Changing a minibinder against a RelE/ParE family toxin

The target is a type II toxin-antitoxin system RelE/ParE family toxin from Streptosporangiaceae.

Target sequence: MAFTIILGSKIAEEQVDSLTDSEFAALMEVYETLRLVPENGEKLKREAPDGSAIRMITHRGIEVIYHIVGHAVEVVIIRVNRFPT

Starting binder: HKLTIKQIVKLNVGALNLVPNLSAKVASDFEKILIALLNEVIAAKTLDEKNKIFDKHQKIVEEKVEAGEFDQLKDLIDKGVIVLSKDNYRPDN

Co-folded model of the target and the binder:
């Protein structure tokens, strides 16, 4: 089963909308990982309100912050940040 | 109403949320098509080249449907929710 990917805040929606085409391509490559193996992201020390770990993937100049809602087979994206390259 | 390449890809990726119990293989195969479309369109230099790229990827999706590999997406494709048509594309000037 593939995970459903949800943009979990208006801030995340705005960050995705602001990405360049190249950065958006990098985000789509992160989506492939999130669909299949979202558990591969680095656990951060914070938790989402439901108690799930906040996780991070960095890829090609972007940082994706998310958590997994395992019982619903969902990935909830909290932030999509860019790094200076 | 015409869309940028980013908007087209975003809408098609978002449409996957409408598919209950989407298989990992179907999701992966479709997302790979979208990534290739995105990268090829932004690299192409002319509208004619971009239009050919849309036609190529639309045909790939159609072939996957004919082969039974995209059965889970077929209803959305038939309804035009999933669509890679150049007719929806607004090139940057």
């Amino acid at each position: 089963m593939a995970f459903t990917i949800i943009l979990g805040s208006k801030i995340a929606e705005e960050q995705v909308d602001s990405l360049t085409d190249s950065e958006f391509a990098a985000l789509m490559e992160v989506y492939e990982t999130l669909r299949l193996v979202p558990e591969n992201g680095e656990k951060l020390k914070r938790e989402a309100p439901d108690g799930s770990a906040i996780r991070m993937i960095t890829h090609r100049g972007i940082e994706v912050i998310y958590h997994i809602v395992g019982h619903a087979v969902e990935v909830v994206i909290i932030r999509v940040n860019r790094f200076p390259t | 109403h015409k869309l940028t390449i980013k908007q087209i890809v975003k809408l098609n990726v978002g449409a996957l949320n409408l598919v209950p119990n989407l298989s990992a293989k179907v999701a992966s195969d479709f997302e790979k098509i979208l990534i290739a479309l995105l990268n090829e369109v932004i690299a192409a230099k002319t509208l004619d080249e971009k239009n050919k790229i849309f036609d190529k990827h639309q045909k790939i999706v159609e072939e996957k449907v004919e082969a039974g590999e995209f059965d889970q997406l077929k209803d959305l494709i038939d309804k035009g929710v999933i669509v890679l048509s150049k007719d929806n594309y607004r090139p940057d000037n």

Every structure and every effect on binding here is computed rather than measured.

1. What is the expected effect of serine in place of Glu31, glutamine in place of Ile35 and valine in place of Ile42? Binder Glu31 forms a salt bridge with target Arg35, Ile35 rests against target Met28, Glu29 and Glu32, and Ile42 meets target Asp21. Result: Expected to diminish binding greatly. Ser31 hydrogen-bonds to Arg35 and Val42 still meets Asp21, but Gln35 keeps only Met28, and binder Leu16 loses Arg35. Thinner packing may be responsible, though no single change can be blamed.

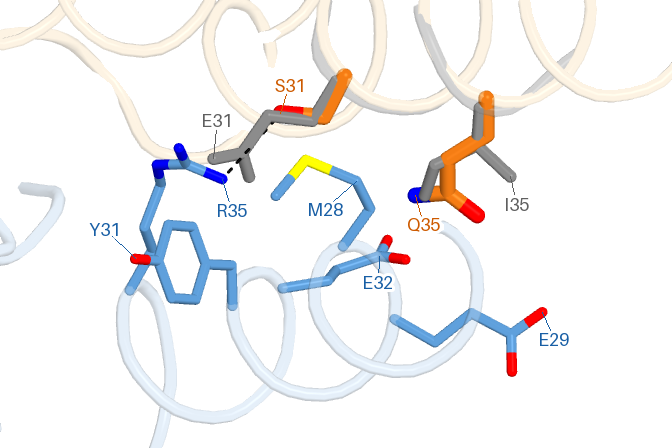
Glutamine in place of Ile35 and serine in place of Glu31, with old side chains gray, new ones orange, and target residues including Met28, Glu32 and Arg35 blue. Here and below, any dashes link polar atoms that lie close in one sampled model; the text follows the consensus of the predictions, so the two can differ.

2. Do glutamate in place of Lys6, phenylalanine in place of Leu22 and glutamine in place of Glu31 weaken binding? Binder Lys6 hydrogen-bonds to the backbone of target Asp17 and Leu19, Leu22 pairs backbones with target Ala2, and Glu31 holds target Arg35. Result: Yes, predicted binding is far weaker. The variant cannot be placed reliably. One suspect is Glu6, which cannot donate hydrogen bonds to backbone oxygens as lysine does.

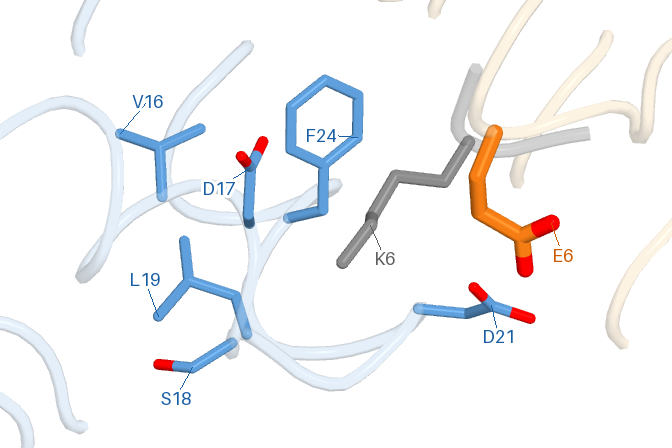
Glutamate in place of Lys6, overlaid on the earlier pose near target Asp17, Leu19 and Phe24.

3. Is binding preserved, improved or reduced with leucine in place of Val13, glutamine in place of Glu31 and lysine in place of Asn39? Binder Val13 touches target Met28 and Tyr31, Glu31 pairs with target Arg35, and Asn39 grazes target Ala25. Result: Predicted to be preserved, so the starting design remains the running best. Leu13 loses target Tyr31, while Gln31 hydrogen-bonds to Arg35 and the Met28 backbone. Lys39 gains a salt bridge to target Glu29 but approaches the positive target Arg60. Gains and losses may cancel.

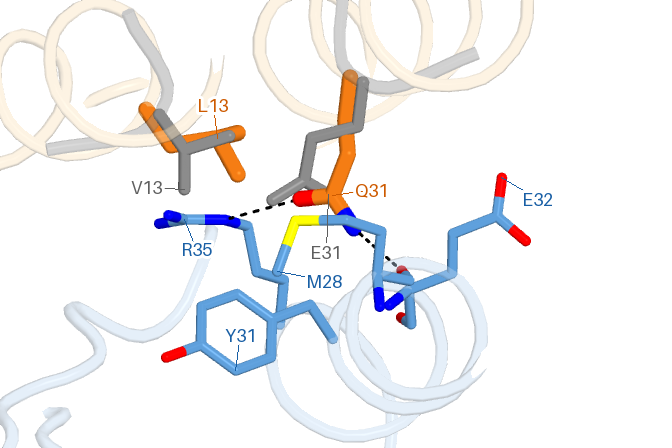
Glutamine in place of Glu31 and leucine in place of Val13, with target Met28, Tyr31 and Arg35.

4. What happens to affinity with tyrosine in place of Asn17, glutamine in place of Asn21 and glycine in place of Ala24? Binder Asn17 touches target Thr4 and hydrogen-bonds to the backbone of target Ile5. Asn21 meets target Met1, and Ala24 skims target Met1, Ala2 and Leu36. Result: Computed affinity falls sharply. No dependable complex emerges. Tyrosine might crowd the target's strand, or glycine might loosen the binder's second helix.

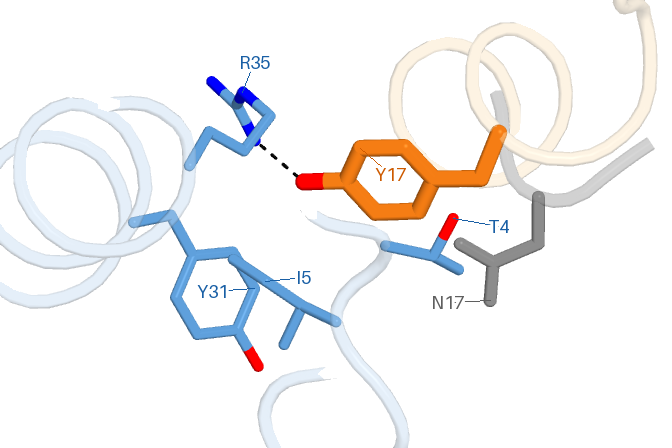
Tyrosine in place of Asn17, with target Thr4, Ile5, Tyr31 and Arg35.

5. Can glutamine in place of Glu31, on its own, be regarded as beneficial? The glutamate, on the binder's second helix, makes a salt bridge with target Arg35. Result: Yes, it is predicted to be beneficial, and this becomes the running best. Gln31 lies against Arg35 and hydrogen-bonds to it. A neutral amide plausibly keeps that partner without putting negative charge near target Glu32. The other changes in step 3 apparently offset this gain.

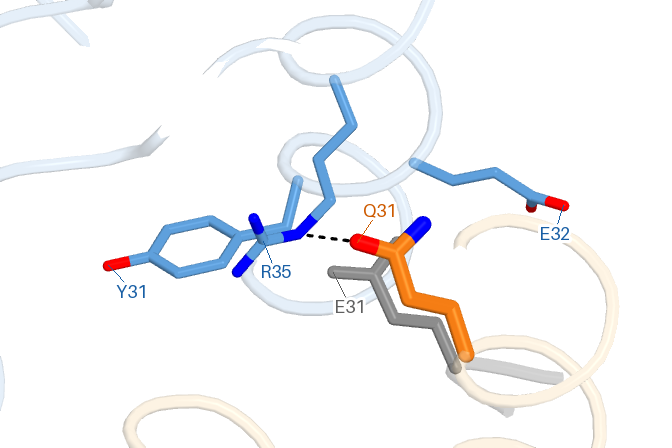
Glutamine in place of Glu31, with target Tyr31, Glu32 and Arg35.

6. Is binding better with isoleucine in place of Ala24, or not? The binder's alanine only brushes target Met1, Ala2 and Leu36. Result: Not better; essentially unchanged in the prediction, so alanine stays. Ile24 makes fuller contact with those residues, but extra packing here seems to add little.

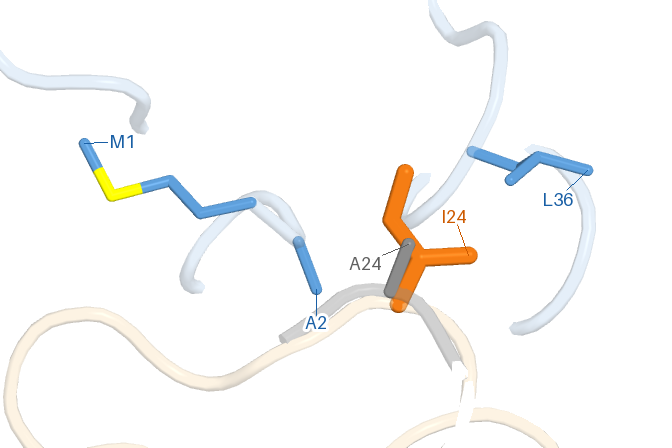
Isoleucine in place of Ala24, with target Met1, Ala2 and Leu36.

7. What should we expect from tyrosine in place of Val13, aspartate in place of Asn17 and tyrosine in place of Asn21? Binder Val13 contacts target Met28 and Tyr31, Asn17 holds the target strand at Thr4 and Ile5, and Asn21 touches target Met1. Result: Expected to diminish binding severely. The binder's position becomes uncertain. Two new aromatic rings may be too bulky, but the changes are not separated.

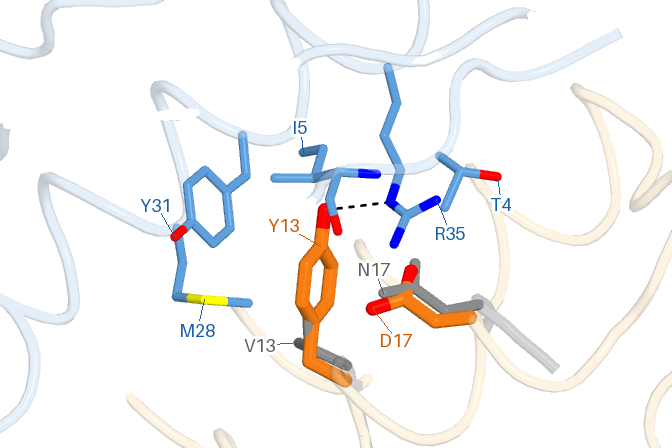
Tyrosine in place of Val13 and aspartate in place of Asn17, with target Ile5, Met28 and Arg35.

8. Does asparagine in place of Lys6 weaken binding? From the binder's first helix, the lysine lies against target Phe24 and reaches the backbone of target Asp17 and Leu19. Result: Yes, by a large margin in the model. Asn6 keeps Phe24 and hydrogen-bonds to target Asp21, but the backbone bonds disappear. It is probably too short to reach the oxygens at the end of the target's helix.

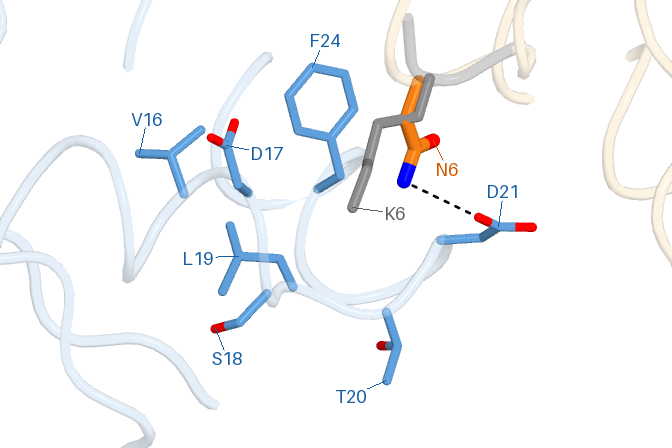
Asparagine in place of Lys6, with target Asp17, Leu19, Asp21 and Phe24.

9. Is binding preserved, improved or reduced with asparagine in place of Lys10? This binder lysine forms a salt bridge with target Asp17. Result: Predicted to be greatly reduced. Asn10 touches target Phe24 instead, which appears to be poor compensation for the lost charge pair.

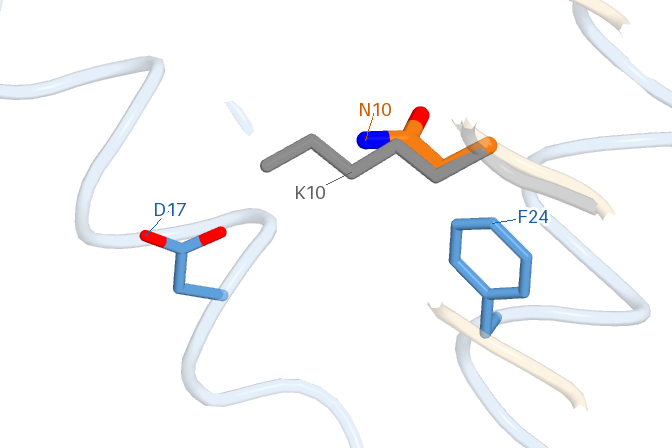
Asparagine in place of Lys10, with target Asp17 and Phe24.

10. What happens to affinity when the binder has serine in place of Ala27? The alanine makes only glancing contact with target Ala2 and Arg35. Result: Modelled affinity falls. Ser27 has the same faint contacts, so they do not explain the loss. Serine's weaker preference for helices may contribute.

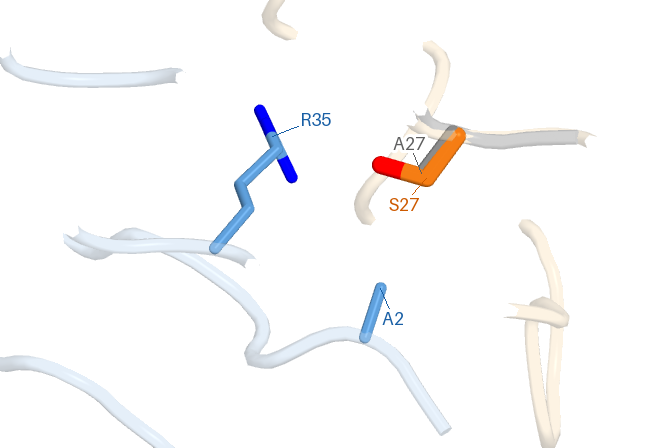
Serine in place of Ala27, with target Ala2 and Arg35.

11. Can valine in place of binder Ile5 be considered beneficial? The isoleucine just reaches target Asp21. Result: No, it is predicted to be inconsequential, and is not kept. Val5 has no consistent partner, while binder Lys6 adds a hydrogen bond to the backbone of target Val16. Position 5 looks peripheral.

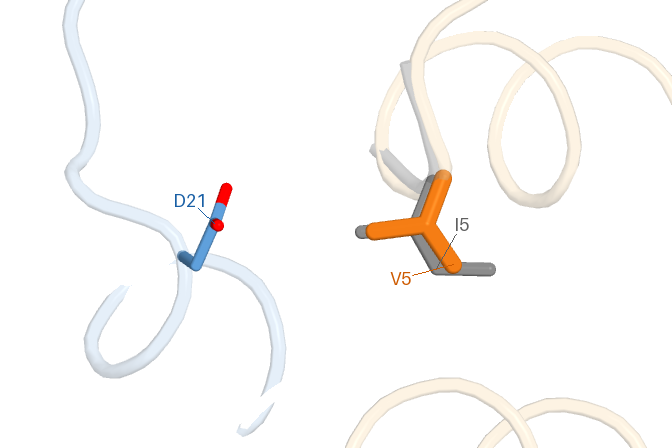
Valine in place of binder Ile5, with target Asp21.

12. Is binding better with arginine in place of Lys6 and phenylalanine in place of both Val9 and Ala24? Binder Lys6 bonds to the target backbone at Asp17 and Leu19, Val9 sits on target Phe24 and Met28, and Ala24 grazes target Met1, Ala2 and Leu36. Result: No, it is computed to be far worse. Arg6 forms a salt bridge with target Asp21 and trades the Asp17 backbone bond for one to target Thr20. Both rings contact their predecessors' neighbours. The shifted bonding or crowding at position 9 could be responsible, but the contacts do not settle it.

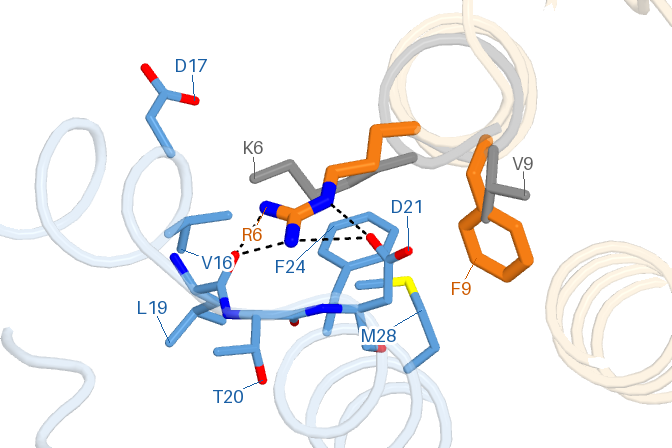
Arginine in place of Lys6 and phenylalanine in place of Val9, with target Asp21, Phe24 and Met28.

13. What is the expected effect of isoleucine in place of Val9? The binder's valine covers target Phe24 and Met28. Result: Expected to have no appreciable effect, so valine stays. Ile9 keeps both partners, and binder Lys10 gains contact with Phe24. The patch seems to tolerate an extra carbon without rewarding it.

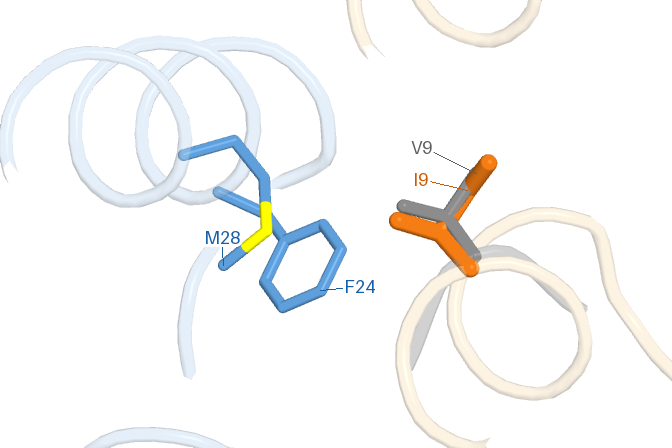
Isoleucine in place of Val9, with target Phe24 and Met28.

14. Does tyrosine in place of Asn17, by itself, weaken binding? The binder's asparagine touches target Thr4 and hydrogen-bonds to the backbone of target Ile5. Result: Yes, predicted binding drops steeply. The model finds no trustworthy arrangement, so this change alone could account for step 4. A large ring probably cannot fit where a short polar group meets the strand.

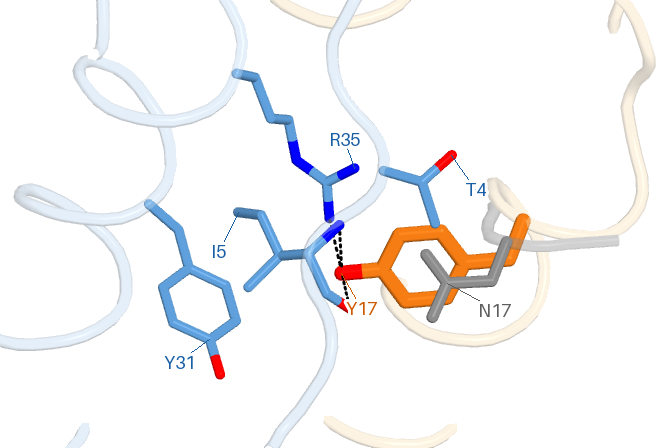
Tyrosine in place of Asn17, beside target Thr4, Ile5, Tyr31 and Arg35.

15. Is binding preserved, improved or reduced with glutamate in place of Lys6, proline in place of Ser28 and methionine in place of Leu38? Binder Lys6 grips the target backbone, Ser28 skims target Glu32 and Leu36, and Leu38 lies against target Phe24 and Ala25. Result: Heavily reduced in the prediction. The new contacts are too uncertain to read. Losing Lys6 was already costly in step 8, and proline may also disrupt the second helix.

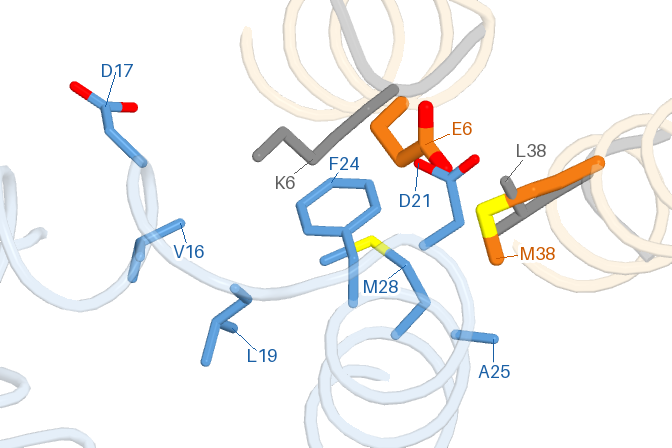
Glutamate in place of Lys6 and methionine in place of Leu38, overlaid on the earlier pose near target Asp17, Phe24 and Ala25.

16. What happens to affinity with tyrosine in place of Gln31? The binder's glutamine touches and hydrogen-bonds to target Arg35. Result: Predicted affinity falls a long way. The new tyrosine still bonds to Arg35 and also contacts target Tyr31 and Glu32, while binder Asn17 gains a bond to Arg35. These contacts leave the loss unexplained, though the ring may be awkward to accommodate.

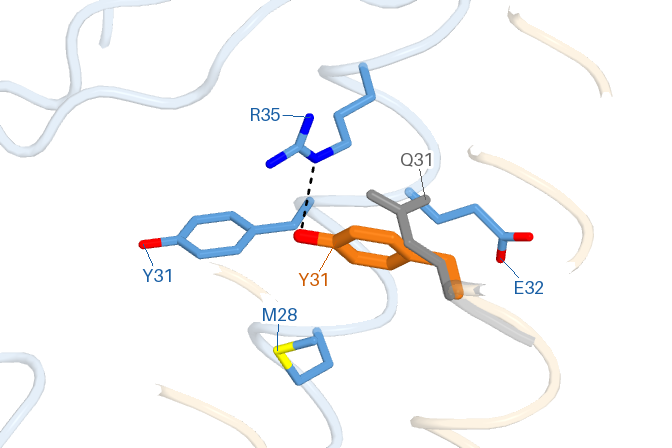
Tyrosine in place of binder Gln31, with target Met28, Tyr31, Glu32 and Arg35.

17. Can isoleucine in place of Leu38 be regarded as beneficial? The binder's leucine rests on target Phe24 and Ala25. Result: Yes, it is modelled as beneficial, and joins Gln31 in the running best. Ile38 touches only Ala25, but binder Lys10 now meets Phe24, and binder Lys6 touches target Asp17 and bonds to the backbone of target Val16. The different branching may let the first helix settle more snugly.

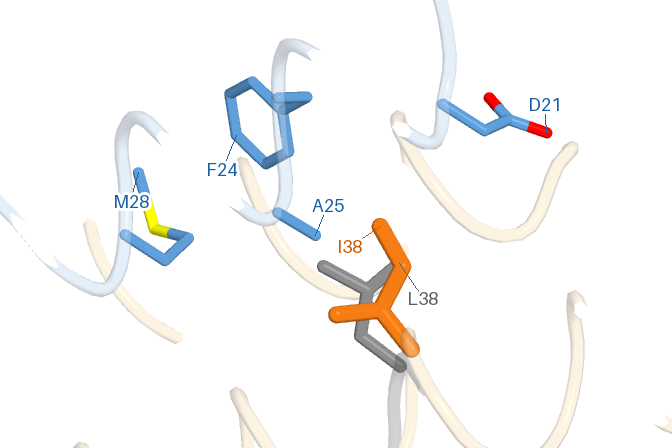
Isoleucine in place of Leu38, with target Phe24, Ala25 and Met28.

18. Is binding better with aspartate in place of Asn17, methionine in place of Ala24 and serine in place of Asp92, or not? Binder Asn17 holds target Thr4 and Ile5, Ala24 brushes target Met1, Ala2 and Leu36, and Asp92 sits near the similarly negative target Asp21. Result: Better, yes, as computed, and all three are kept. Binder Asp17 retains the strand contacts and adds a salt bridge to target Arg35. Met24 nestles against Met1 and Leu36, and Ser92 hydrogen-bonds to Asp21. Nearby contacts shift too, with binder Val13 gaining a backbone bond to Arg35. Better charge matching is a plausible reason, though no change is isolated.

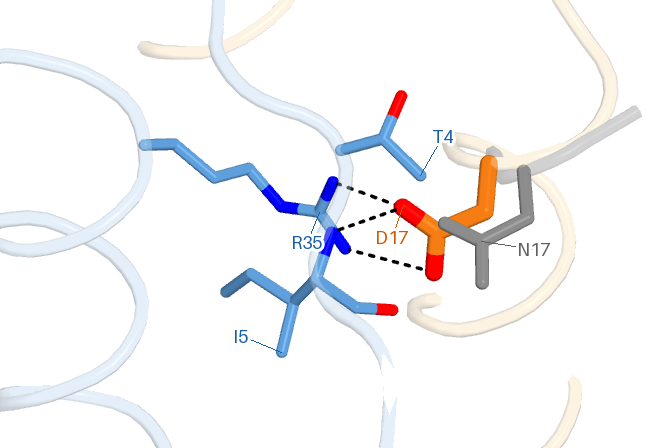
Aspartate in place of Asn17, with target Thr4, Ile5 and Arg35.

The best design overall comes from step 18. It carries Asp17, Met24, Gln31, Ile38 and Ser92, and is predicted to bind far better than the start, with a confidently modelled interface.

Final binder: HKLTIKQIVKLNVGALDLVPNLSMKVASDFQKILIALINEVIAAKTLDEKNKIFDKHQKIVEEKVEAGEFDQLKDLIDKGVIVLSKDNYRPSN

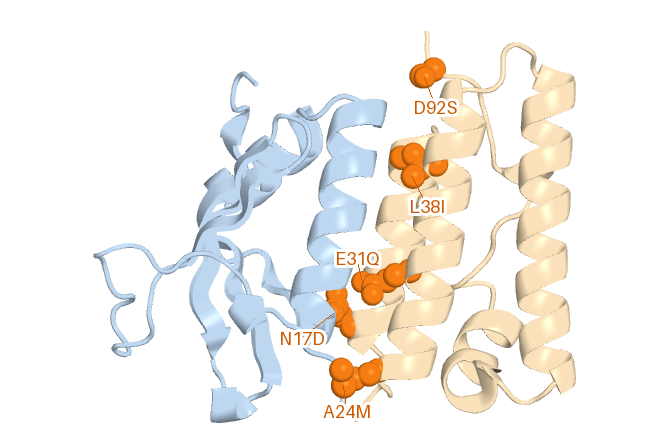
The final complex, with the target pale blue, the binder pale orange and side chains that differ from the start as orange spheres.

What does this target want? On the binder's first helix, the predictions favor lysine at 6 for the target backbone around Asp17 and Leu19, and lysine at 10 for the charge of target Asp17. Modest hydrophobic residues at 9 and 13 cover target Phe24, Met28 and Tyr31. Position 17 suits a short polar side chain that bonds to the target strand, with aspartate also reaching target Arg35.

On the second helix, they favor alanine over serine at 27, glutamine at 31 and isoleucine at 38, with binder Ile35 retained against the target's helix. Methionine at 24 and serine at loop position 92 are supported only together with binder Asp17.

The predictions argue against replacing Lys6 or Lys10 of the binder, and against tyrosine at 17 or 31. Added bulk is no safe bet here, even when it brings more contacts.